# Reading an antibody interface on ferrous iron transport protein A

The surface in question is a patch of beta strands and loops on ferrous iron transport protein A from Legionellales, where hydrophobic side chains lie among charged and polar ones. An antibody Fv covers it. Every structure and outcome here is a model's prediction, untested by experiment.

Target: MQAIKLVSGQCYRLVSFANTPKSYKNRLMAMGITRGVVIQVVRQAPLGCPIQIEVRGISLTLRRADIATIEWEAM

Starting Fv: VH: QVQLVESGAEVKKPGSSVKVSCKASGGTFSKRTFSWVRQAPGRGLEWMGRFNVFYETANYAQNFPGRVTITADKSTSTVYMELRSLTSDDTAVYYCARYGEQFGLDVWGQGTMVTVSS VL: AIRMTQSPSTLSASVGDRVTITCRASQTIKALLAWYQQKPGKAPKLLIYDAKKLQSGVPSRFSGSGSGTEFTLTISSLQPDDFATYYCQQLYRYAQITFGQGTRLEIK

Structure prediction before any mutation:
């Protein structure tokens, strides 16, 4: 399954970590980014970091590489 | 225990401005997003806008064109809402609220009554 | 802006009744809907988020359902504490959040 392109200003539900490397998955889960969570993409740089999101009431800055293979459902 | 405590009631004249404060305690502040919601007497809830403290960005409801400014002060864990060019239609209780799971507003202030009269 | 319309505007019911309140969106909001309870003189209280997920501390007699444009809040057996005004809120357009006009649930 291909990861969908995240659009600034839109919300997404995390469906699956898919092929996300274990170290990235562990880091994301420690930050509260778990299966079923809804994020809002606030801003993103087209070439890399950062991706600015809101999740569980908290703002986080993520690297695009860390979430590159996550499967999202558009909300 | 997360609490939002708002500033006291205000009486204002038409044409003036009001600035309501909302002090957060018992939780994180610097990475949170807050909304302001008002309620005229006997009426429903009306969303006014939101402020993301971490990114320092705001979004405002279109029915308050140019009249609302929402800001925050990280050093005092306080969010502010300023409403300008007041009319009697702005008489309402003004609530601050915090975003939680799936963007529900899970913690609310007690409300600030603002009365606009001549 | 996405308009949220609740029905009925006022509902009279007795303790023990099953109560259903409807919220209709002017366009699809998928499942990005919350329900709030408000008692006179008090701030609103979050009941349901993501259309059907119960907020921590909310009694299990409350439930939510629906997706797209039509949503319901159900109270399976009405208690004295449940007489209040109920609001739905869409979060699909996070920069243009809107509430329904409210449903006042009063004692028959």
């Amino acid at each position: 399954m291909q990861a969908i392109k995240l659009v600034s200003g839109q919300c997404y539900r995390l469906v699956s970590f898919a092929n996300t490397p274990k170290s990235y998955k562990n880091r994301l889960m420690a930050m509260g980014i778990t299966r079923g969570v809804v994020i809002q993409v606030v801003r993103q740089a087209p070439l890399g970091c950062p991706i600015q999101i809101e999740v569980r009431g908290i703002s986080l800055t993520l690297r695009r590489a860390d979430i590159a293979t996550i499967e999202w459902e558009a909300m | 225990q997360v609490q939002l405590v708002e500033s006291g009631a205000e009486v204002k004249k038409p044409g003036s401005s009001v600035k309501v404060s909302c002090k957060a305690s018992g939780g994180t502040f610097s990475k949170r997003t807050f909304s302001w919601v008002r309620q005229a007497p006997g009426r429903g809830l009306e969303w006014m806008g939101r402020f993301n403290v971490f990114y320092e960005t705001a979004n405002y409801a279109q029915n308050f064109p140019g009249r609302v400014t929402i800001t925050a002060d990280k050093s005092t864990s306080t969010v502010y809402m300023e409403l300008r060019s007041l009319t009697s239609d702005d008489t309402a209780v003004y609530y601050c609220a915090r975003y939680g799971e799936q963007f529900g507003l899970d913690v609310w202030g007690q409300g600030t009554m603002v009365t606009v009269s001549s | 802006a996405i308009r949220m319309t609740q029905s009925p505007s006022t509902l009279s019911a007795s303790v023990g009744d099953r109560v259903t309140i409807t919220c209709r969106a002017s366009q699809t909001i998928k499942a990005l809907l919350a329900w709030y309870q408000q008692k006179p003189g008090k701030a609103p209280k979050l009941l349901i988020y993501d259309a059907k997920k119960l907020q921590s501390g909310v009694p299990s007699r409350f439930s939510g359902s629906g997706s797209g444009t039509e949503f319901t809040l159900t109270i399976s057996s009405l208690q004295p504490d449940d007489f209040a005004t109920y609001y739905c809120q869409q979060l699909y357009r996070y920069a243009q959040i809107t509430f329904g006009q409210g449903t006042r649930l009063e004692i028959k």

Numbering is sequential along each chain. H: and L: mark the antibody's heavy and light chains, and unprefixed residues belong to the target. Each round changes the best design so far, called the reference, which stays in place unless outperformed.

## The CDR-H2 contact around Ser59

Round 1 puts leucine in place of H:Phe54, which rests on Ser59, and methionine in place of L:Ala95, a CDR-L3 residue with no steady contact. By the model, binding is about as likely as before. Leucine still covers Ser59 and methionine finds no partner, so the ring seems dispensable.

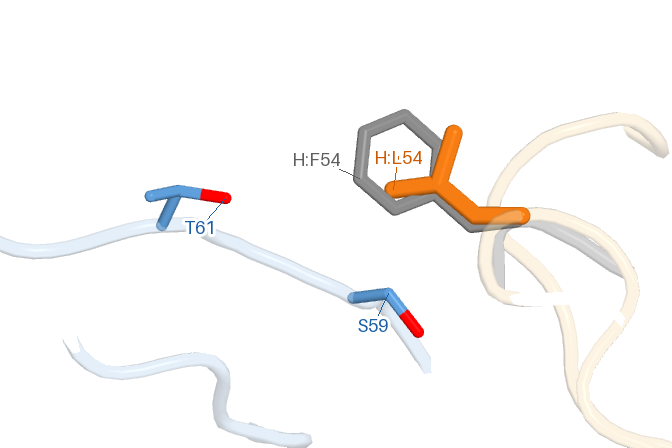
Leucine in place of H:Phe54 near Ser59 and Thr61, with the old side chain gray, the new one orange and the target blue. Only one of the repeated predictions is pictured each time, with dashes for its possible hydrogen bonds; a bond that most other predictions lack is treated as absent in the text.

Round 2 tries alanine in place of H:Phe54 and phenylalanine in place of H:Tyr55, which lies against Val42, Gln52 and Ser59 and hydrogen-bonds to the Leu60 backbone. The model finds this design more likely to bind, and it becomes the reference. Alanine only grazes Ser59. Phenylalanine keeps the packing and loses the Leu60 bond, while its backbone bonds to Arg43. Less bulk may let the loop settle, though neither change is isolated.

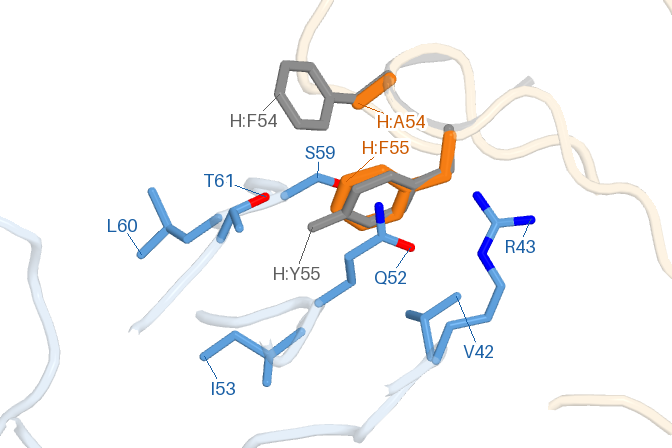
Phenylalanine in place of H:Tyr55 and alanine in place of H:Phe54, near Val42, Gln52 and Ser59.

## The central strands and their charged neighbors

Round 3 puts serine in place of H:Phe103, the CDR-H3 ring lying across Val38, Ile39, Gln40 and Glu54. Binding becomes far less likely, by the model, and no reliable pose emerges. A small polar side chain probably leaves this surface uncovered.

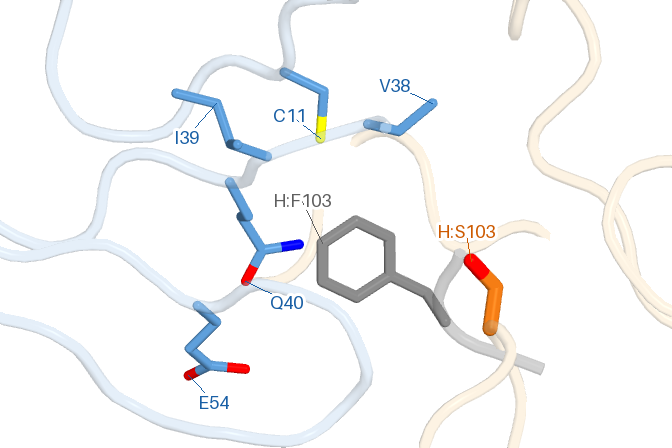
Serine in place of H:Phe103, near Val38, Ile39, Gln40 and Glu54.

Round 4 has tyrosine in place of H:Phe55, on Val42, Gln52 and Ser59, and glutamine in place of H:Glu101, the CDR-H3 salt-bridge partner of Arg56. The pair is predicted less likely to bind. Tyrosine regains the Leu60 bond but loses the one to Arg43, and glutamine touches Arg56 without pairing charges. The missing salt bridge is a plausible cause.

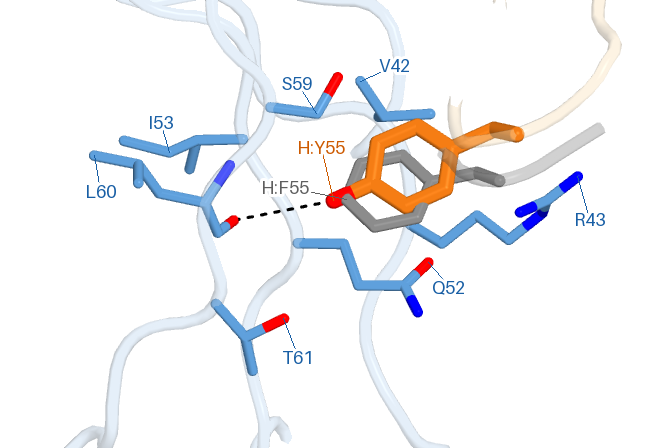
Tyrosine in place of H:Phe55, near Val42, Gln52, Ser59 and Leu60.

In round 5, arginine stands in place of H:Thr33, which hydrogen-bonds to Glu54 from CDR-H1, and tryptophan in place of L:Asp50, which pairs with Arg13 from CDR-L2. The modelled likelihood of binding falls. The new arginine pairs with Glu54, but H:Arg50 loses its own bridge there, and tryptophan trades Arg13 for packing on Val38. The added charge seems merely to displace an existing partner.

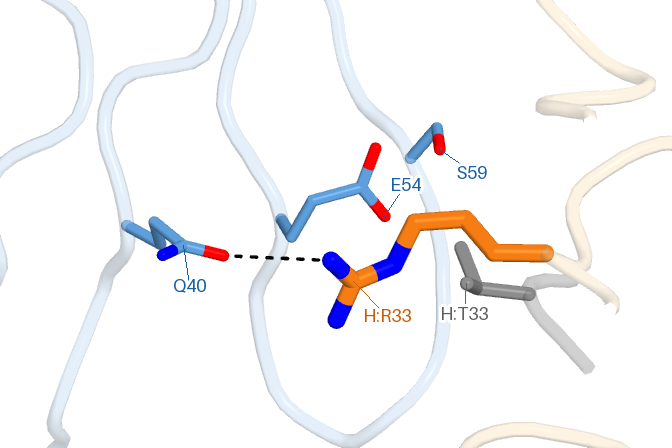
Arginine in place of H:Thr33, near Gln40, Glu54 and Ser59.

Round 6 brings tyrosine in place of H:Thr57, which just brushes Val42 and Arg43, and leucine in place of H:Phe103, on the central strands. The model sees little difference. Tyrosine packs against Val42 and Arg43, leucine covers only Val38 and Gln40, and the Arg13 bridge disappears. Leucine may be an adequate substitute, or tyrosine may offset a loss.

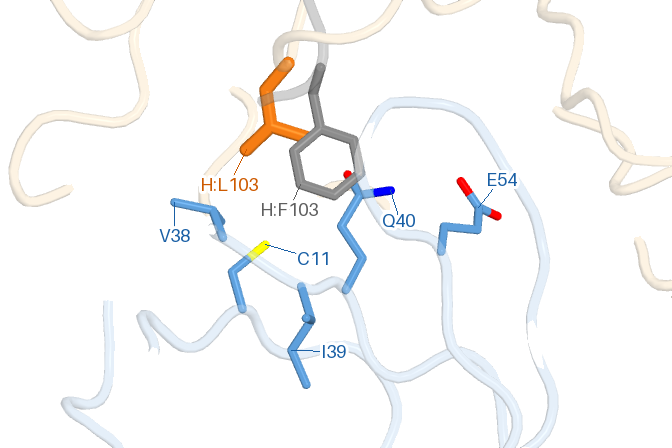
Leucine in place of H:Phe103, near Val38, Ile39 and Gln40.

Round 7 tests asparagine in place of H:Phe103, again removing the ring from Val38 and its neighbors. This design is less likely to bind, by the model. Asparagine hardly reaches Val38, and the Arg13 bridge is lost. It is close to leucine in size, which suggests that hydrophobic character matters here.

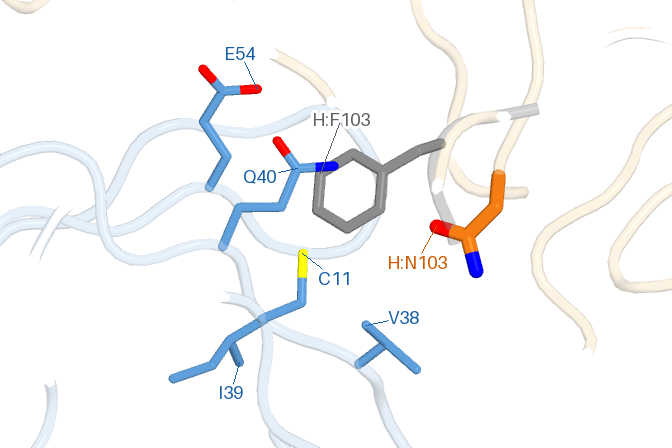
Asparagine in place of H:Phe103, near Val38, Ile39 and Gln40.

## The light chain and the Gly57 to Ser59 backbone

Round 8 makes a single change, methionine in place of L:Ala95, which has no stable contact. Predicted binding is essentially unchanged. H:Phe103 now touches Cys11, but methionine itself still engages nothing on the target.

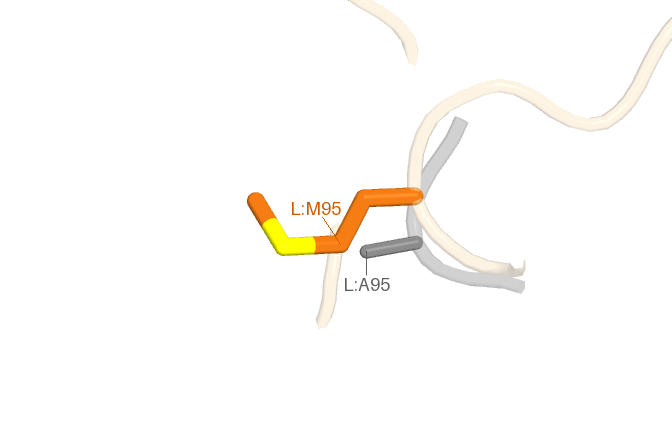
Methionine in place of L:Ala95, with no target residue close enough to draw.

Round 9 sets phenylalanine in place of H:Lys31, which packs on Ile58 and bonds to Ser59 through its backbone, and histidine in place of L:Asp50, the partner of Arg13. The model rates binding less likely. Phenylalanine preserves the lysine's contacts, whereas histidine gives up Arg13 for Val38. As in round 5, losing the acid may contribute, though round 6 tolerates a broken bridge.

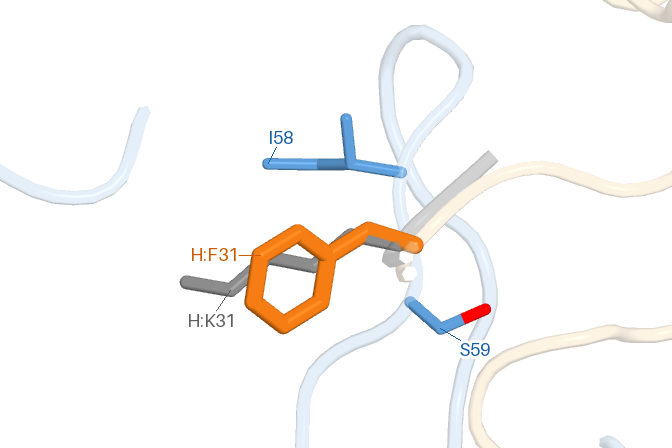
Phenylalanine in place of H:Lys31, near Ile58 and Ser59.

Round 10 introduces methionine in place of H:Gly100, whose backbone bonds to that of Gly57, and valine in place of L:Tyr94, which lies on Gly9 and Gln40. The design is far less likely to bind, by the model, which cannot place it with confidence. A side chain may crowd the close backbone approach, or valine may be too short to replace the ring.

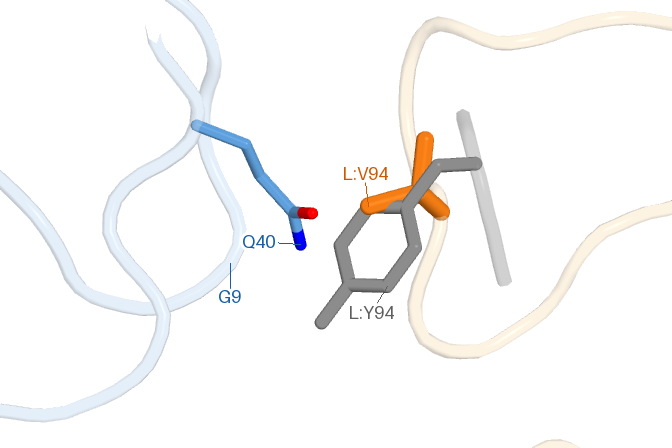
Valine in place of L:Tyr94, near Gly9 and Gln40.

Round 11 uses tyrosine in place of H:Phe55, on Val42, Gln52 and Ser59, and tyrosine in place of L:Leu33, a CDR-L1 residue without steady target contact. Binding is now more likely, by the model, and both changes enter the reference. H:Tyr55 keeps the Arg43 bond and adds bonds to Leu60 and Thr61. L:Tyr33 makes no lasting contact, but L:Lys30 trades the Ala74 backbone for a salt bridge with Glu73, hinting at an indirect effect on the loop. Credit cannot be divided, though the result points toward glutamine as the liability in round 4.

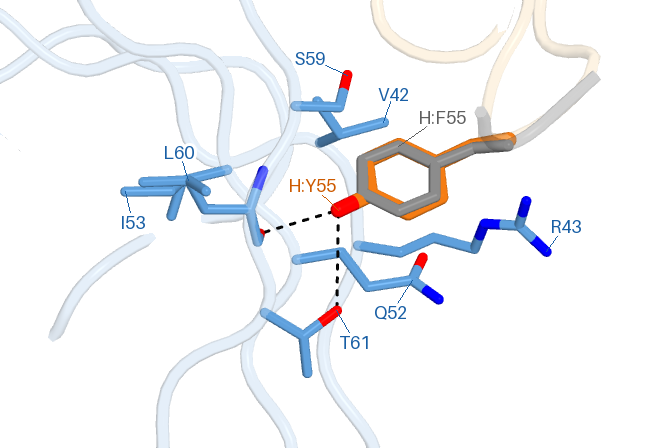
Tyrosine in place of H:Phe55, near Arg43, Ser59, Leu60 and Thr61.

## Across the heavy and light chain footprint

Round 12 places glutamate in place of both H:Tyr55, with its packing and hydrogen bonds around Ser59, and H:Gly100, which bonds to Gly57. The predicted chance of binding drops sharply, leaving no trustworthy pose. Lost ring packing, crowding at the glycine and buried charge could each be responsible.

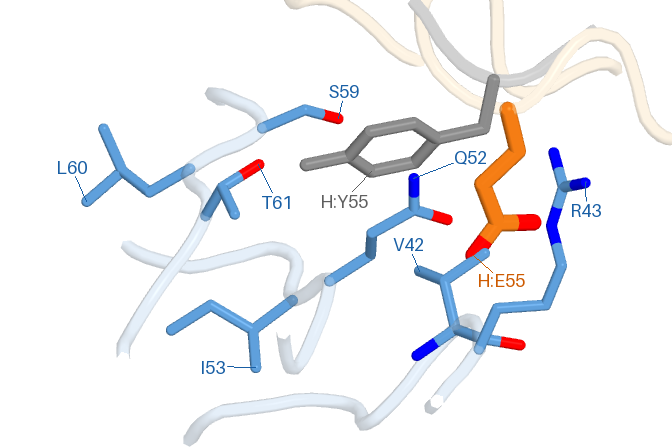
Glutamate in place of H:Tyr55, overlaid on the reference pose near Val42, Gln52 and Ser59.

Round 13 tries glutamate in place of H:Phe103, on Val38, Ile39, Gln40 and Glu54. The model judges binding far less likely and settles on no pose. An acid probably suits neither the hydrophobic surface nor the like charge of Glu54.

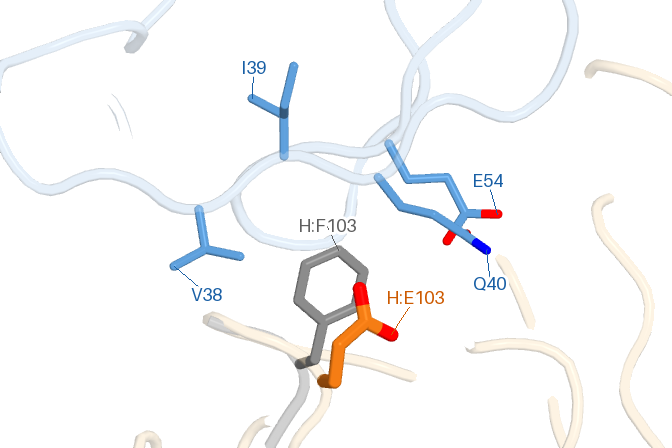
Glutamate in place of H:Phe103, near Val38, Ile39, Gln40 and Glu54.

Round 14 combines asparagine in place of H:Arg50, which bonds to Gln40 and pairs with Glu54, with tyrosine in place of H:Glu101, the partner of Arg56. By the model, the result is less likely to bind. Asparagine loses touch with the target, tyrosine only packs on Arg56, and H:Asn52 and H:Gly100 lose their bonds to Glu54 and Gly57. The salt bridges may help position these neighbors.

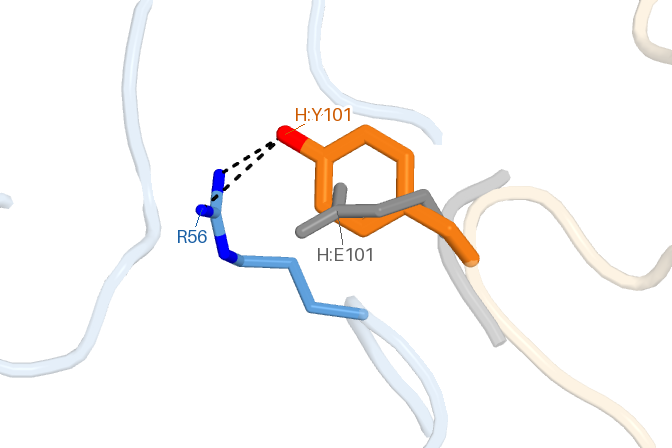
Tyrosine in place of H:Glu101, beside Arg56.

Round 15 returns to methionine in place of L:Ala95, which in this reference grazes Gly9 and Gln40. The design is more likely to bind, by the model, and becomes the reference. Methionine packs on Cys11 and Gln40, and H:Phe103 also reaches Cys11. The change is neutral in round 8, so the round 11 changes have presumably brought this surface within reach.

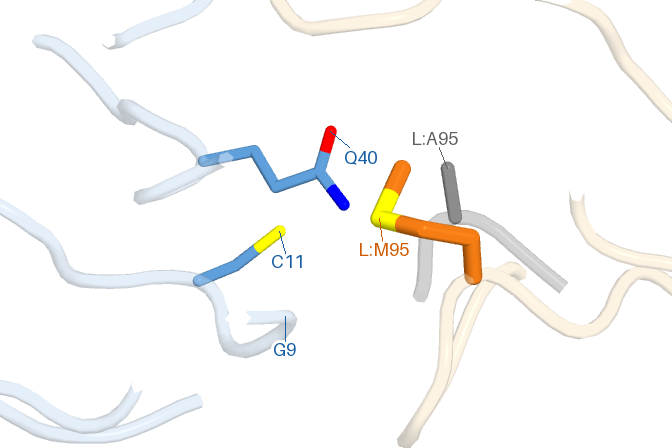
Methionine in place of L:Ala95, near Gly9, Cys11 and Gln40.

Round 16 puts leucine in place of H:Tyr55, which packs on Val42, Gln52 and Ser59 and bonds to Arg43 and Leu60, and serine in place of L:Lys30, which pairs with Glu73 and touches Met75. Modelled binding becomes far less likely. Leucine retains only Val42 and Gln52, serine only Met75, and the Gly57 backbone bond is lost too. Weakening separate anchors together may loosen the whole interface.

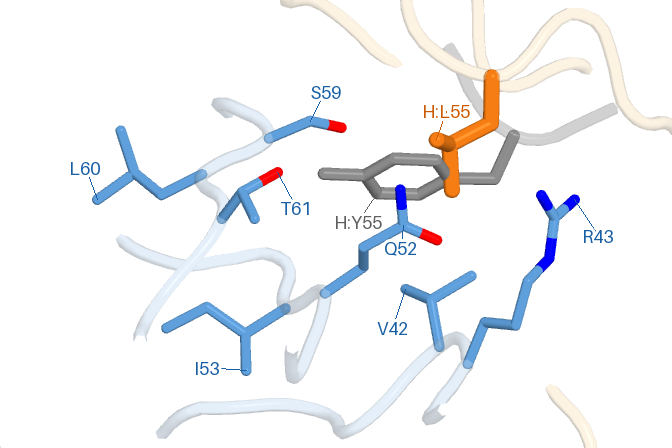
Leucine in place of H:Tyr55, near Val42, Gln52 and Ser59.

## The whole interface

The best design is that of round 15, carrying H:Ala54, L:Tyr33 and L:Met95, with H:Tyr55 restored. By the model, it is far more likely to bind than the start, and its interface is confidently predicted.

Final Fv: VH: QVQLVESGAEVKKPGSSVKVSCKASGGTFSKRTFSWVRQAPGRGLEWMGRFNVAYETANYAQNFPGRVTITADKSTSTVYMELRSLTSDDTAVYYCARYGEQFGLDVWGQGTMVTVSS VL: AIRMTQSPSTLSASVGDRVTITCRASQTIKALYAWYQQKPGKAPKLLIYDAKKLQSGVPSRFSGSGSGTEFTLTISSLQPDDFATYYCQQLYRYMQITFGQGTRLEIK

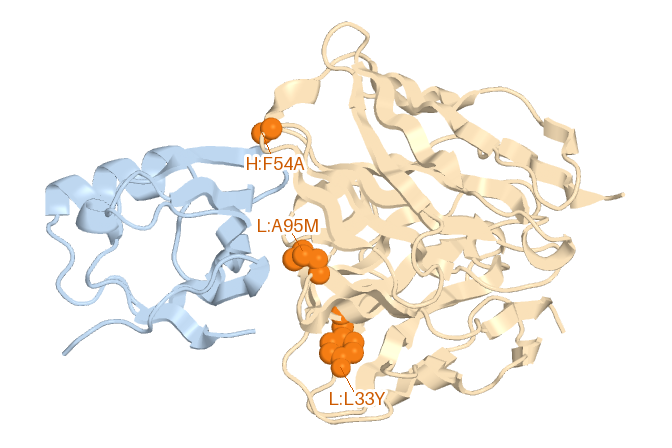
The final complex, with the target pale blue, the binder pale orange and side chains that differ from the start as orange spheres.

The predictions favor a large hydrophobic side chain at H:103, over Val38 to Gln40, and disfavor serine, asparagine or glutamate there. They favor an aromatic ring at H:55, against Val42, Gln52 and Ser59, while H:54 can be small. Methionine at L:95 helps once it can reach Cys11 and Gln40.

On the weaker evidence of paired changes, they also favor keeping glycine at H:100, beside Gly57, and complementary charges: H:Arg50 for Glu54, H:Glu101 for Arg56, L:Asp50 for Arg13 and L:Lys30 for Glu73. Designs that trade these salt bridges for packing, or add a competing arginine at Glu54, are predicted to fare worse.